Changes to a nanobody against a Panagrolaimus tautomerase-like protein

The target was a tautomerase cis-CaaD-like domain-containing protein from Panagrolaimus.

Target sequence (possibly a single domain): MPTHYIYHTPGQFTTEDKKGLTESITKIYTNPLGPNLPAFYVVILFVPIDEEDFFVGGKNTKNFVRICVTHIARSFETHEIAKRFLEIYENALAPFIKEKGFDWEVDIEQIDRNLCRVNALALPLSNSDAEKEWVRLNKPVQY

Starting nanobody, numbered sequentially along the chain: QVQLQESGGGLVQPGGSLRLSCAASGTTSSLYIMGWYRQAPGKERELVASIAVFGNTKYAESVEGRFTISRDNVKNTLYLQMNSLKPEDTAMYYCRDIWQGSWGQGTQVTVSS

Predicted structure:
Amino acid sequence: MPTHYIYHTPGQFTTEDKKGLTESITKIYTNPLGPNLPAFYVVILFVPIDEEDFFVGGKNTKNFVRICVTHIARSFETHEIAKRFLEIYENALAPFIKEKGFDWEVDIEQIDRNLCRVNALALPLSNSDAEKEWVRLNKPVQY
Amino acid sequence: QVQLQESGGGLVQPGGSLRLSCAASGTTSSLYIMGWYRQAPGKERELVASIAVFGNTKYAESVEGRFTISRDNVKNTLYLQMNSLKPEDTAMYYCRDIWQGSWGQGTQVTVSS
């Protein structure tokens, strides 16, 4: 599951911005010729942090977006591919963040797929018949 | 905007091999989902092979086992190794950035005696 924690200041994103960010992120993982993950794998959480509680370099800010990403169902073959993914990710989100003049930081943490349960089910192997069924149904089913 | 330039096409006898290359230049977002398409005279453009960022590939049934898609992310180059070529493989071959929707200009592959 790619989970995205988007830490921001209240009012930094409109409802339309959140929809656009969500659509851009989900598209990265669900393209049938691309990663082709089940859509329900993509979890996005907008986490508002009041300016008085948000510090960068020891100072309060309302001009920063911190994005923490976890990957589970997929992993990068090489460091070079991971760097390419980050560039694509950043380019997809730039209209909502960089082009609005916000500073930002993105990192991706890889989680052990064997330490993940979905509705008490083990995560199916990448590109397995079970994963393809979860794509088609857009829900976890017994396999 | 990504710019895509194909090379490596040509005339080859049945049973022969060719390797197509596609050099990508421009902005950095172009190598996320890449593919090779082909168009024979009087036919629609069809997907031949695709490769995604996490390494998964897809092939048209007509080329599976004979064609191999690969990439070099350092050189920003996409490849199509075409083996056991048949007259039916004769077409204009196009590189595509599927994510951005961009097309190359194409390279002709002709398989005949």

All structures and effects on binding were computed predictions, not measurements.

Design 1 made the changes A52->D in the binder's CDR2 and Q100->Y in CDR3. A52 had rested on target G34, while Q100 had no lasting contact. The pair was predicted to boost binding and became the baseline. D52 lay against target G34 and P35, Y100 reached target I88, and binder S50 hydrogen-bonded to the target L33 backbone. Binder N56 switched its hydrogen bond from target G34 to N127. Covering more nonpolar surface may have helped, though neither change was tested alone.

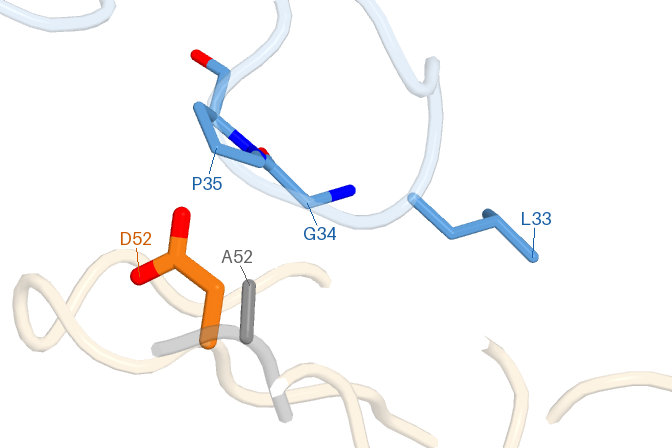
A52->D beside target L33, G34 and P35, with the old side chain gray, the new one orange and target residues blue. Only one of the repeated predictions is pictured each time, with dashes for its possible hydrogen bonds; the text follows the consensus of the predictions, so the two can differ.

Design 2 combined F54->A and W99->Q. Binder F54 had nestled among target P35, H71, R74, S75, F76 and F85, and W99 had covered target K27, I28 and I88. Predicted binding diminished sharply. No reliable arrangement of the complex emerged, plausibly because large aromatic anchors had left both CDR2 and CDR3.

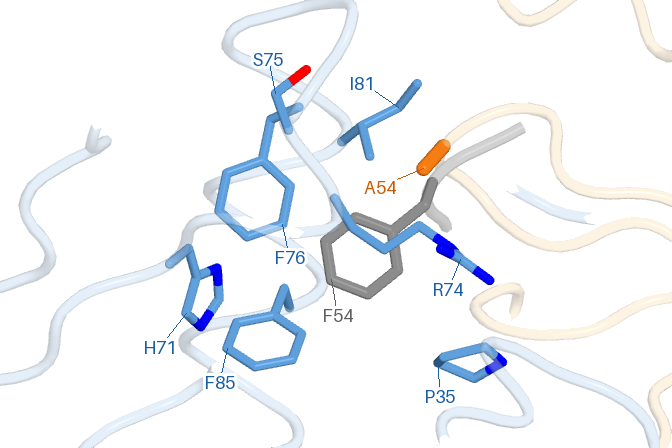
F54->A among target P35, H71, R74, S75, F76 and F85.

Design 3 tried D52->K, at the binder position facing target G34 and P35. This was predicted to diminish binding greatly. The binder could not be placed with confidence, suggesting that a long, positive side chain suited this loop poorly, whether through size or charge.

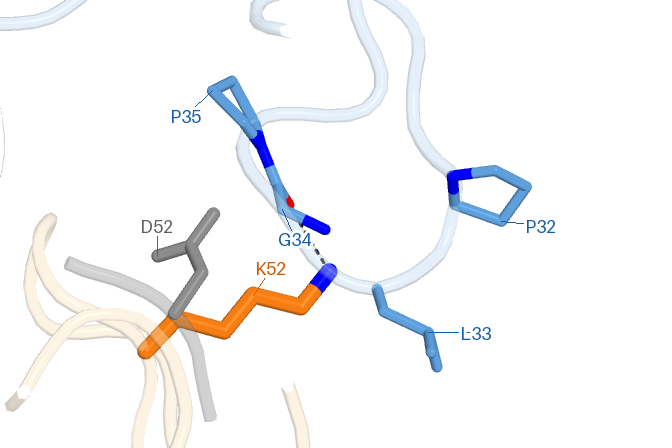
D52->K beside the target loop from P32 to P35.

Design 4 changed CDR3 with I98->L and W99->Y. I98 had touched target L33, and W99 target K27, I28 and I88. Together they were expected to diminish binding substantially. L98 added a hydrogen bond to target N31, and Y99 bonded to target S24 and K27, reaching A92 but leaving I88. Binder Y32, however, lost its hydrogen bond to the target I28 backbone and its contact with F85. The new bonds apparently did not repay the disturbed packing.

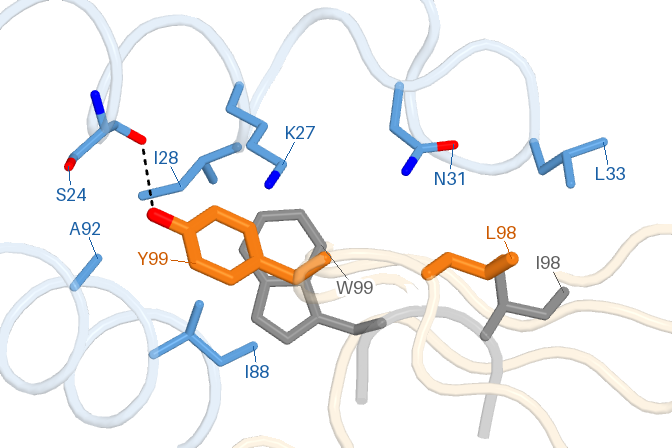
I98->L and W99->Y with target S24, K27, I28, N31, L33 and I88.

Design 5 introduced S30->V in CDR1, where serine had grazed target R84 and I88. Predicted binding was essentially unchanged, and the baseline stood. Valine only brushed R84, probably burying too little surface to matter.

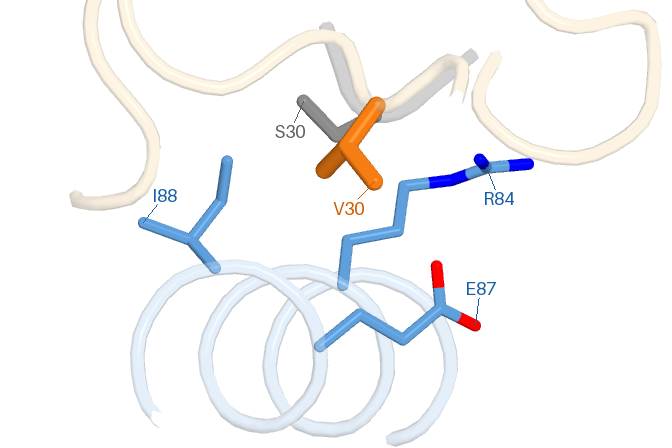
S30->V near target R84, E87 and I88.

Design 6 paired D52->V with V53->N. Binder D52 had met target G34 and P35, and V53 target I81 and F85. The changes were predicted to diminish binding severely, and the binder's placement became uncertain. Branched valine may have crowded the loop, or polar asparagine may have matched the hydrophobic helix face badly.

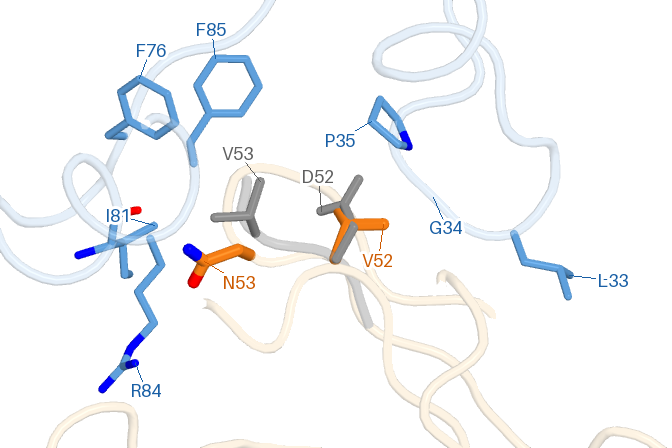
D52->V and V53->N, overlaid on the earlier design's pose, near target G34, P35, I81 and F85.

Design 7 brought F54->W and G55->Y into CDR2. F54 had sat between target P35, F85, H71 and the R74 to F76 loop, while G55 had no steady partner. Modelled binding was boosted, and both changes entered the baseline. W54 kept most of those neighbors, trading target H71 for Y29, and Y55 lay on target I81 and hydrogen-bonded to E77. Binder N56 and Y100 gained hydrogen bonds to target R74 and N91, respectively, although binder V53 left F85. The added aromatic surface likely widened the interface, with each ring's share unknown.

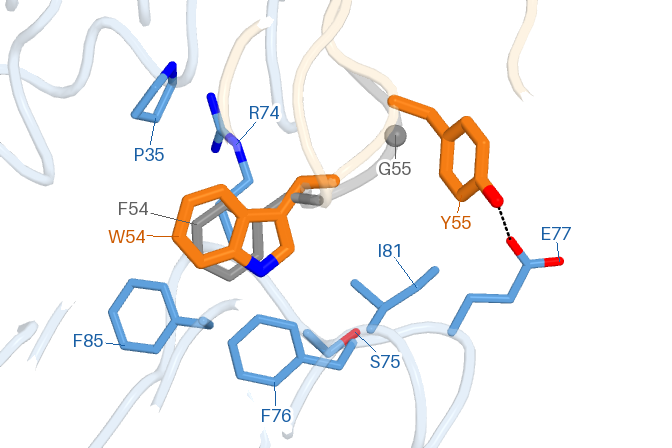
F54->W and G55->Y with target P35, R74, F76, E77, I81 and F85.

Design 8 made the single change V53->I, where the binder's valine now touched only target I81. It was predicted to boost binding and was carried forward. Isoleucine spanned target I81, R84 and F85. Its extra carbon seemingly filled space against the helix, outweighing the loss of binder W54's packing with target Y29 and S75 and of binder Y55's bond to E77.

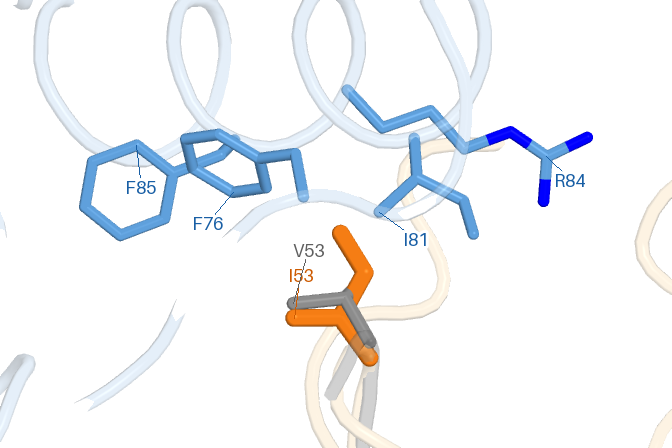
V53->I facing target F76, I81, R84 and F85.

Design 9 applied I33->V to a CDR1 residue that had lain along target N31, L33, G34 and P35. Computed binding diminished. Valine held L33 and G34 but missed N31 and P35, so the longer side chain was probably needed to span the loop.

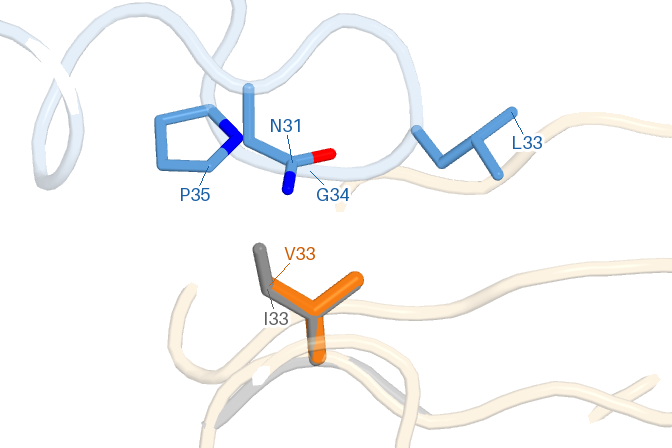
I33->V beside target N31, L33, G34 and P35.

Design 10 tested Y32->R and I98->R. Binder Y32 had contacted target I28, F85 and I88 and bonded to the I28 backbone, while I98 had leaned on target L33. The pair was predicted to diminish binding drastically. No dependable pose was found, perhaps because burying charged groups against these hydrophobic residues was too costly.

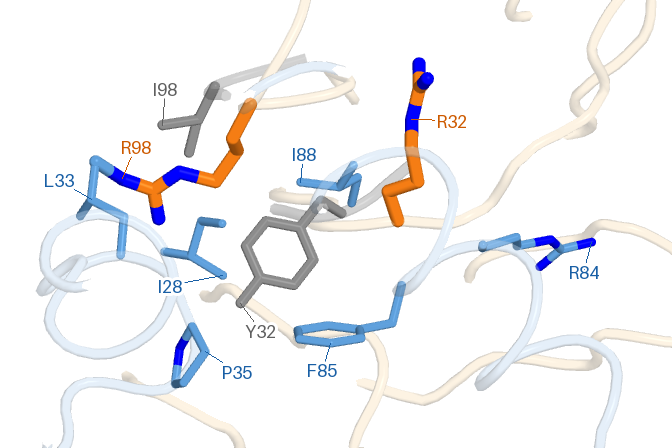
Y32->R and I98->R with target I28, L33, F85 and I88.

Design 11 combined S29->R and I51->L, at binder positions that had only skimmed target R84 and L33, respectively. Binding was expected to diminish. R29 grazed target E87, L51 made no lasting contact, and binder S50 stopped packing against target L33. A small shift in CDR2 was possible, but these contacts explained little.

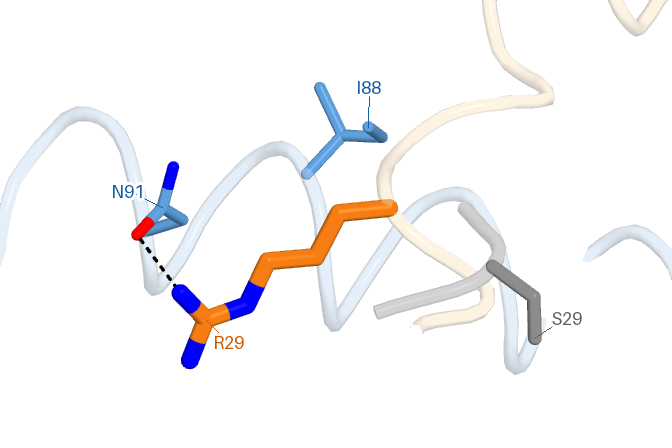
S29->R near target I88 and N91, with the old binder overlaid on the new pose.

Design 12 made the changes S30->F and D52->E. In this baseline, binder S30 had rested on target I88, and D52 on target G34 and P35. The combination was predicted to diminish binding. F30 moved to target R84 and E52 kept the loop contacts, but the hydrogen bonds from binder S50 to target L33 and from binder N56 to target N127 disappeared. Either larger residue could have nudged the binder out of position.

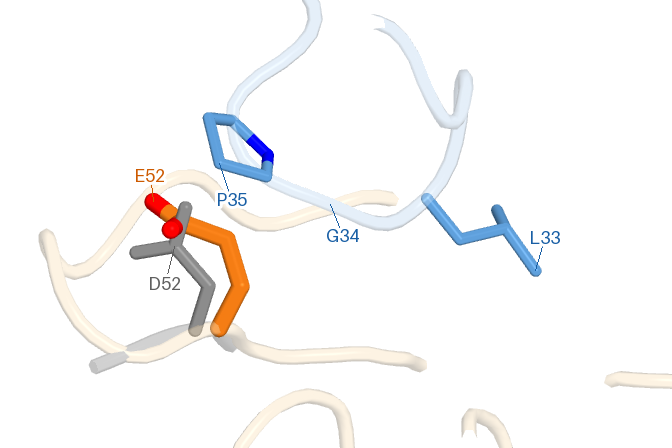
D52->E beside target L33, G34 and P35.

Design 13 tried Y55->A, where the binder's tyrosine had covered target I81. This diminished predicted binding. Alanine made no steady contact, and binder S50 lost its packing on target L33. Binder R71 was no longer near the similarly charged target R84, but any relief apparently counted for less than the lost packing.

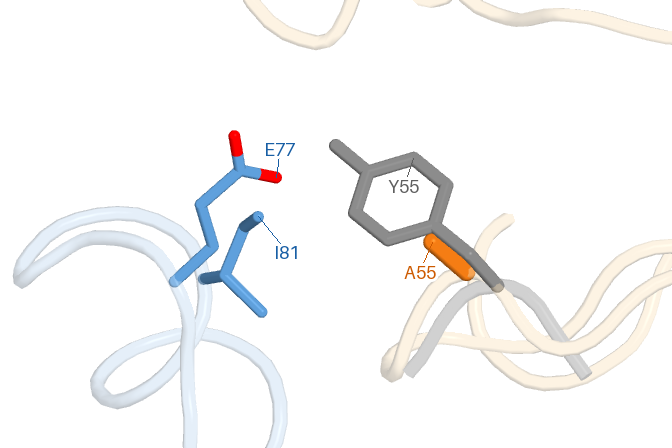
Y55->A near target E77 and I81.

Design 14 joined S50->R with I51->M. Binder S50 had touched target L33 and bonded to its backbone, while I51 had scarcely reached it. Binding was predicted to diminish steeply. R50 preserved serine's interactions, but M51 had no stable contact and binder framework residue L47 came away from L33. Arginine's bulk may have crowded this spot, though the contacts did not account for so large a drop.

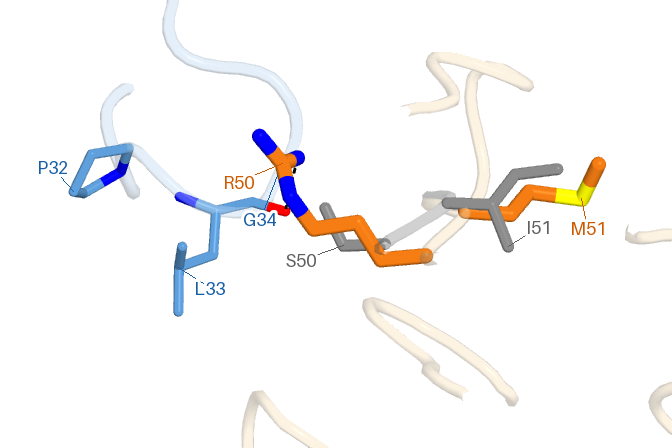
S50->R and I51->M beside target P32, L33 and G34.

Design 15 introduced S29->H and Y100->S. Binder S29 had brushed target R84, and Y100 had covered target I88 and hydrogen-bonded to N91. Modelled binding was greatly diminished. H29 stayed peripheral, S100 lost tyrosine's contacts, and binder S50, D52 and I53 each lost some packing. Removing the ring seemed the likelier cause, though it was not isolated.

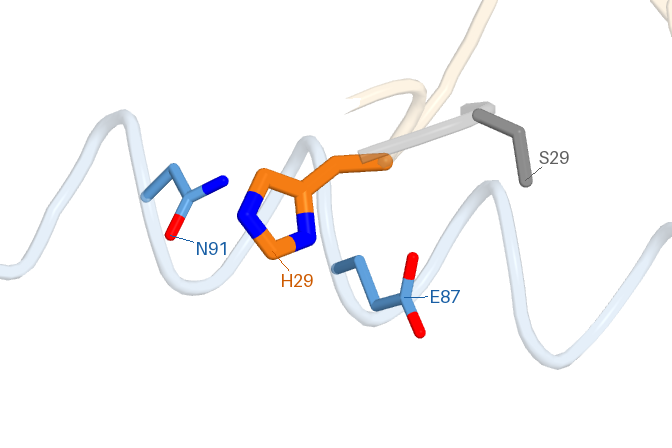
S29->H near target E87 and N91.

Design 16 paired S30->N with S50->G. Binder S30 had touched target I88, and S50 had packed and hydrogen-bonded with target L33. These changes were predicted to diminish binding. N30 still met I88, whereas glycine lost hold of L33, which pointed tentatively to the missing side chain at position 50.

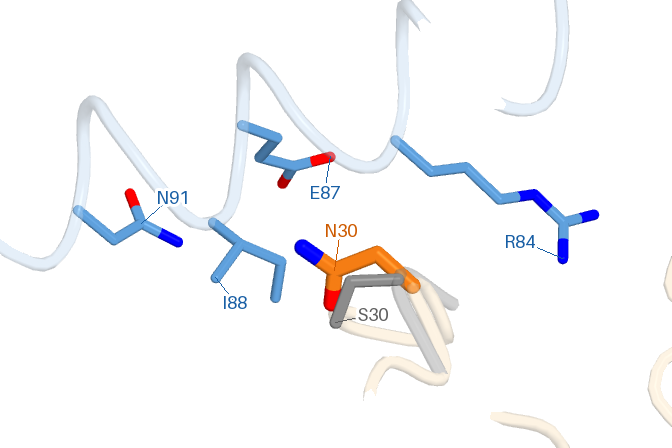
S30->N near target R84, E87, I88 and N91.

Design 17 made the change W99->S, where the binder's tryptophan had stretched across target K27, I28 and I88. By itself, this was predicted to diminish binding strongly. Serine merely grazed I88, and gains elsewhere, including a hydrogen bond from binder Y55 to target E77, did not compensate. The broad indole ring probably bridged these helical surfaces as a small polar group could not.

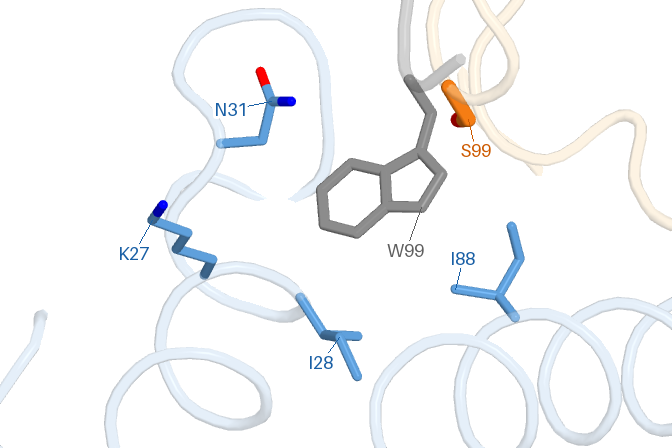
W99->S with target K27, I28, N31 and I88.

The best overall was design 8, carrying A52->D, V53->I, F54->W, G55->Y and Q100->Y. Together these were predicted to boost binding greatly over the start, with a confidently modelled interface.

Final sequence: QVQLQESGGGLVQPGGSLRLSCAASGTTSSLYIMGWYRQAPGKERELVASIDIWYNTKYAESVEGRFTISRDNVKNTLYLQMNSLKPEDTAMYYCRDIWYGSWGQGTQVTVSS

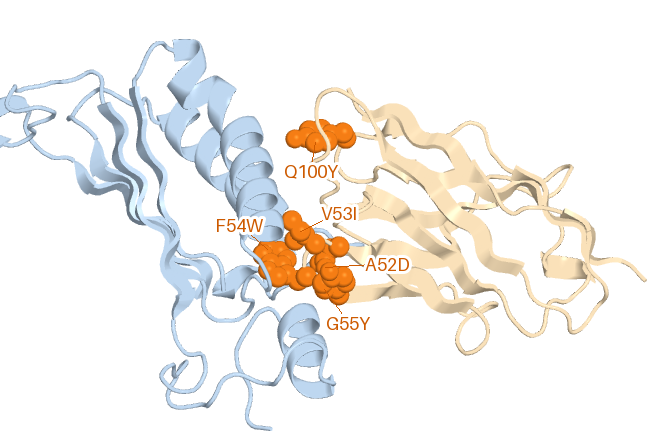
The final complex, with the target pale blue, the binder pale orange and side chains that differ from the start as orange spheres.

Against the target's helices, the predictions favored aromatic and aliphatic side chains: binder Y32 and W99 on target I28 and I88, Y100 on target I88 and N91, and I53 and Y55 around target I81. A large ring at binder position 54 suited the site between target P35, F76 and F85. Along the target's L33 to P35 loop, they favored binder I33 and I98, supported by L47, with a small hydrogen-bonding serine at 50 and a compact aspartate at 52. Binder position 30 tolerated valine without benefit.

The predictions disfavored shrinking binder I33, Y55 or W99, and placing lysine at 52. On the less direct evidence of paired changes, they also argued against removing the rings at 54 or 100, putting arginine at 32, 50 or 98, making 53 polar, or reducing 50 to glycine.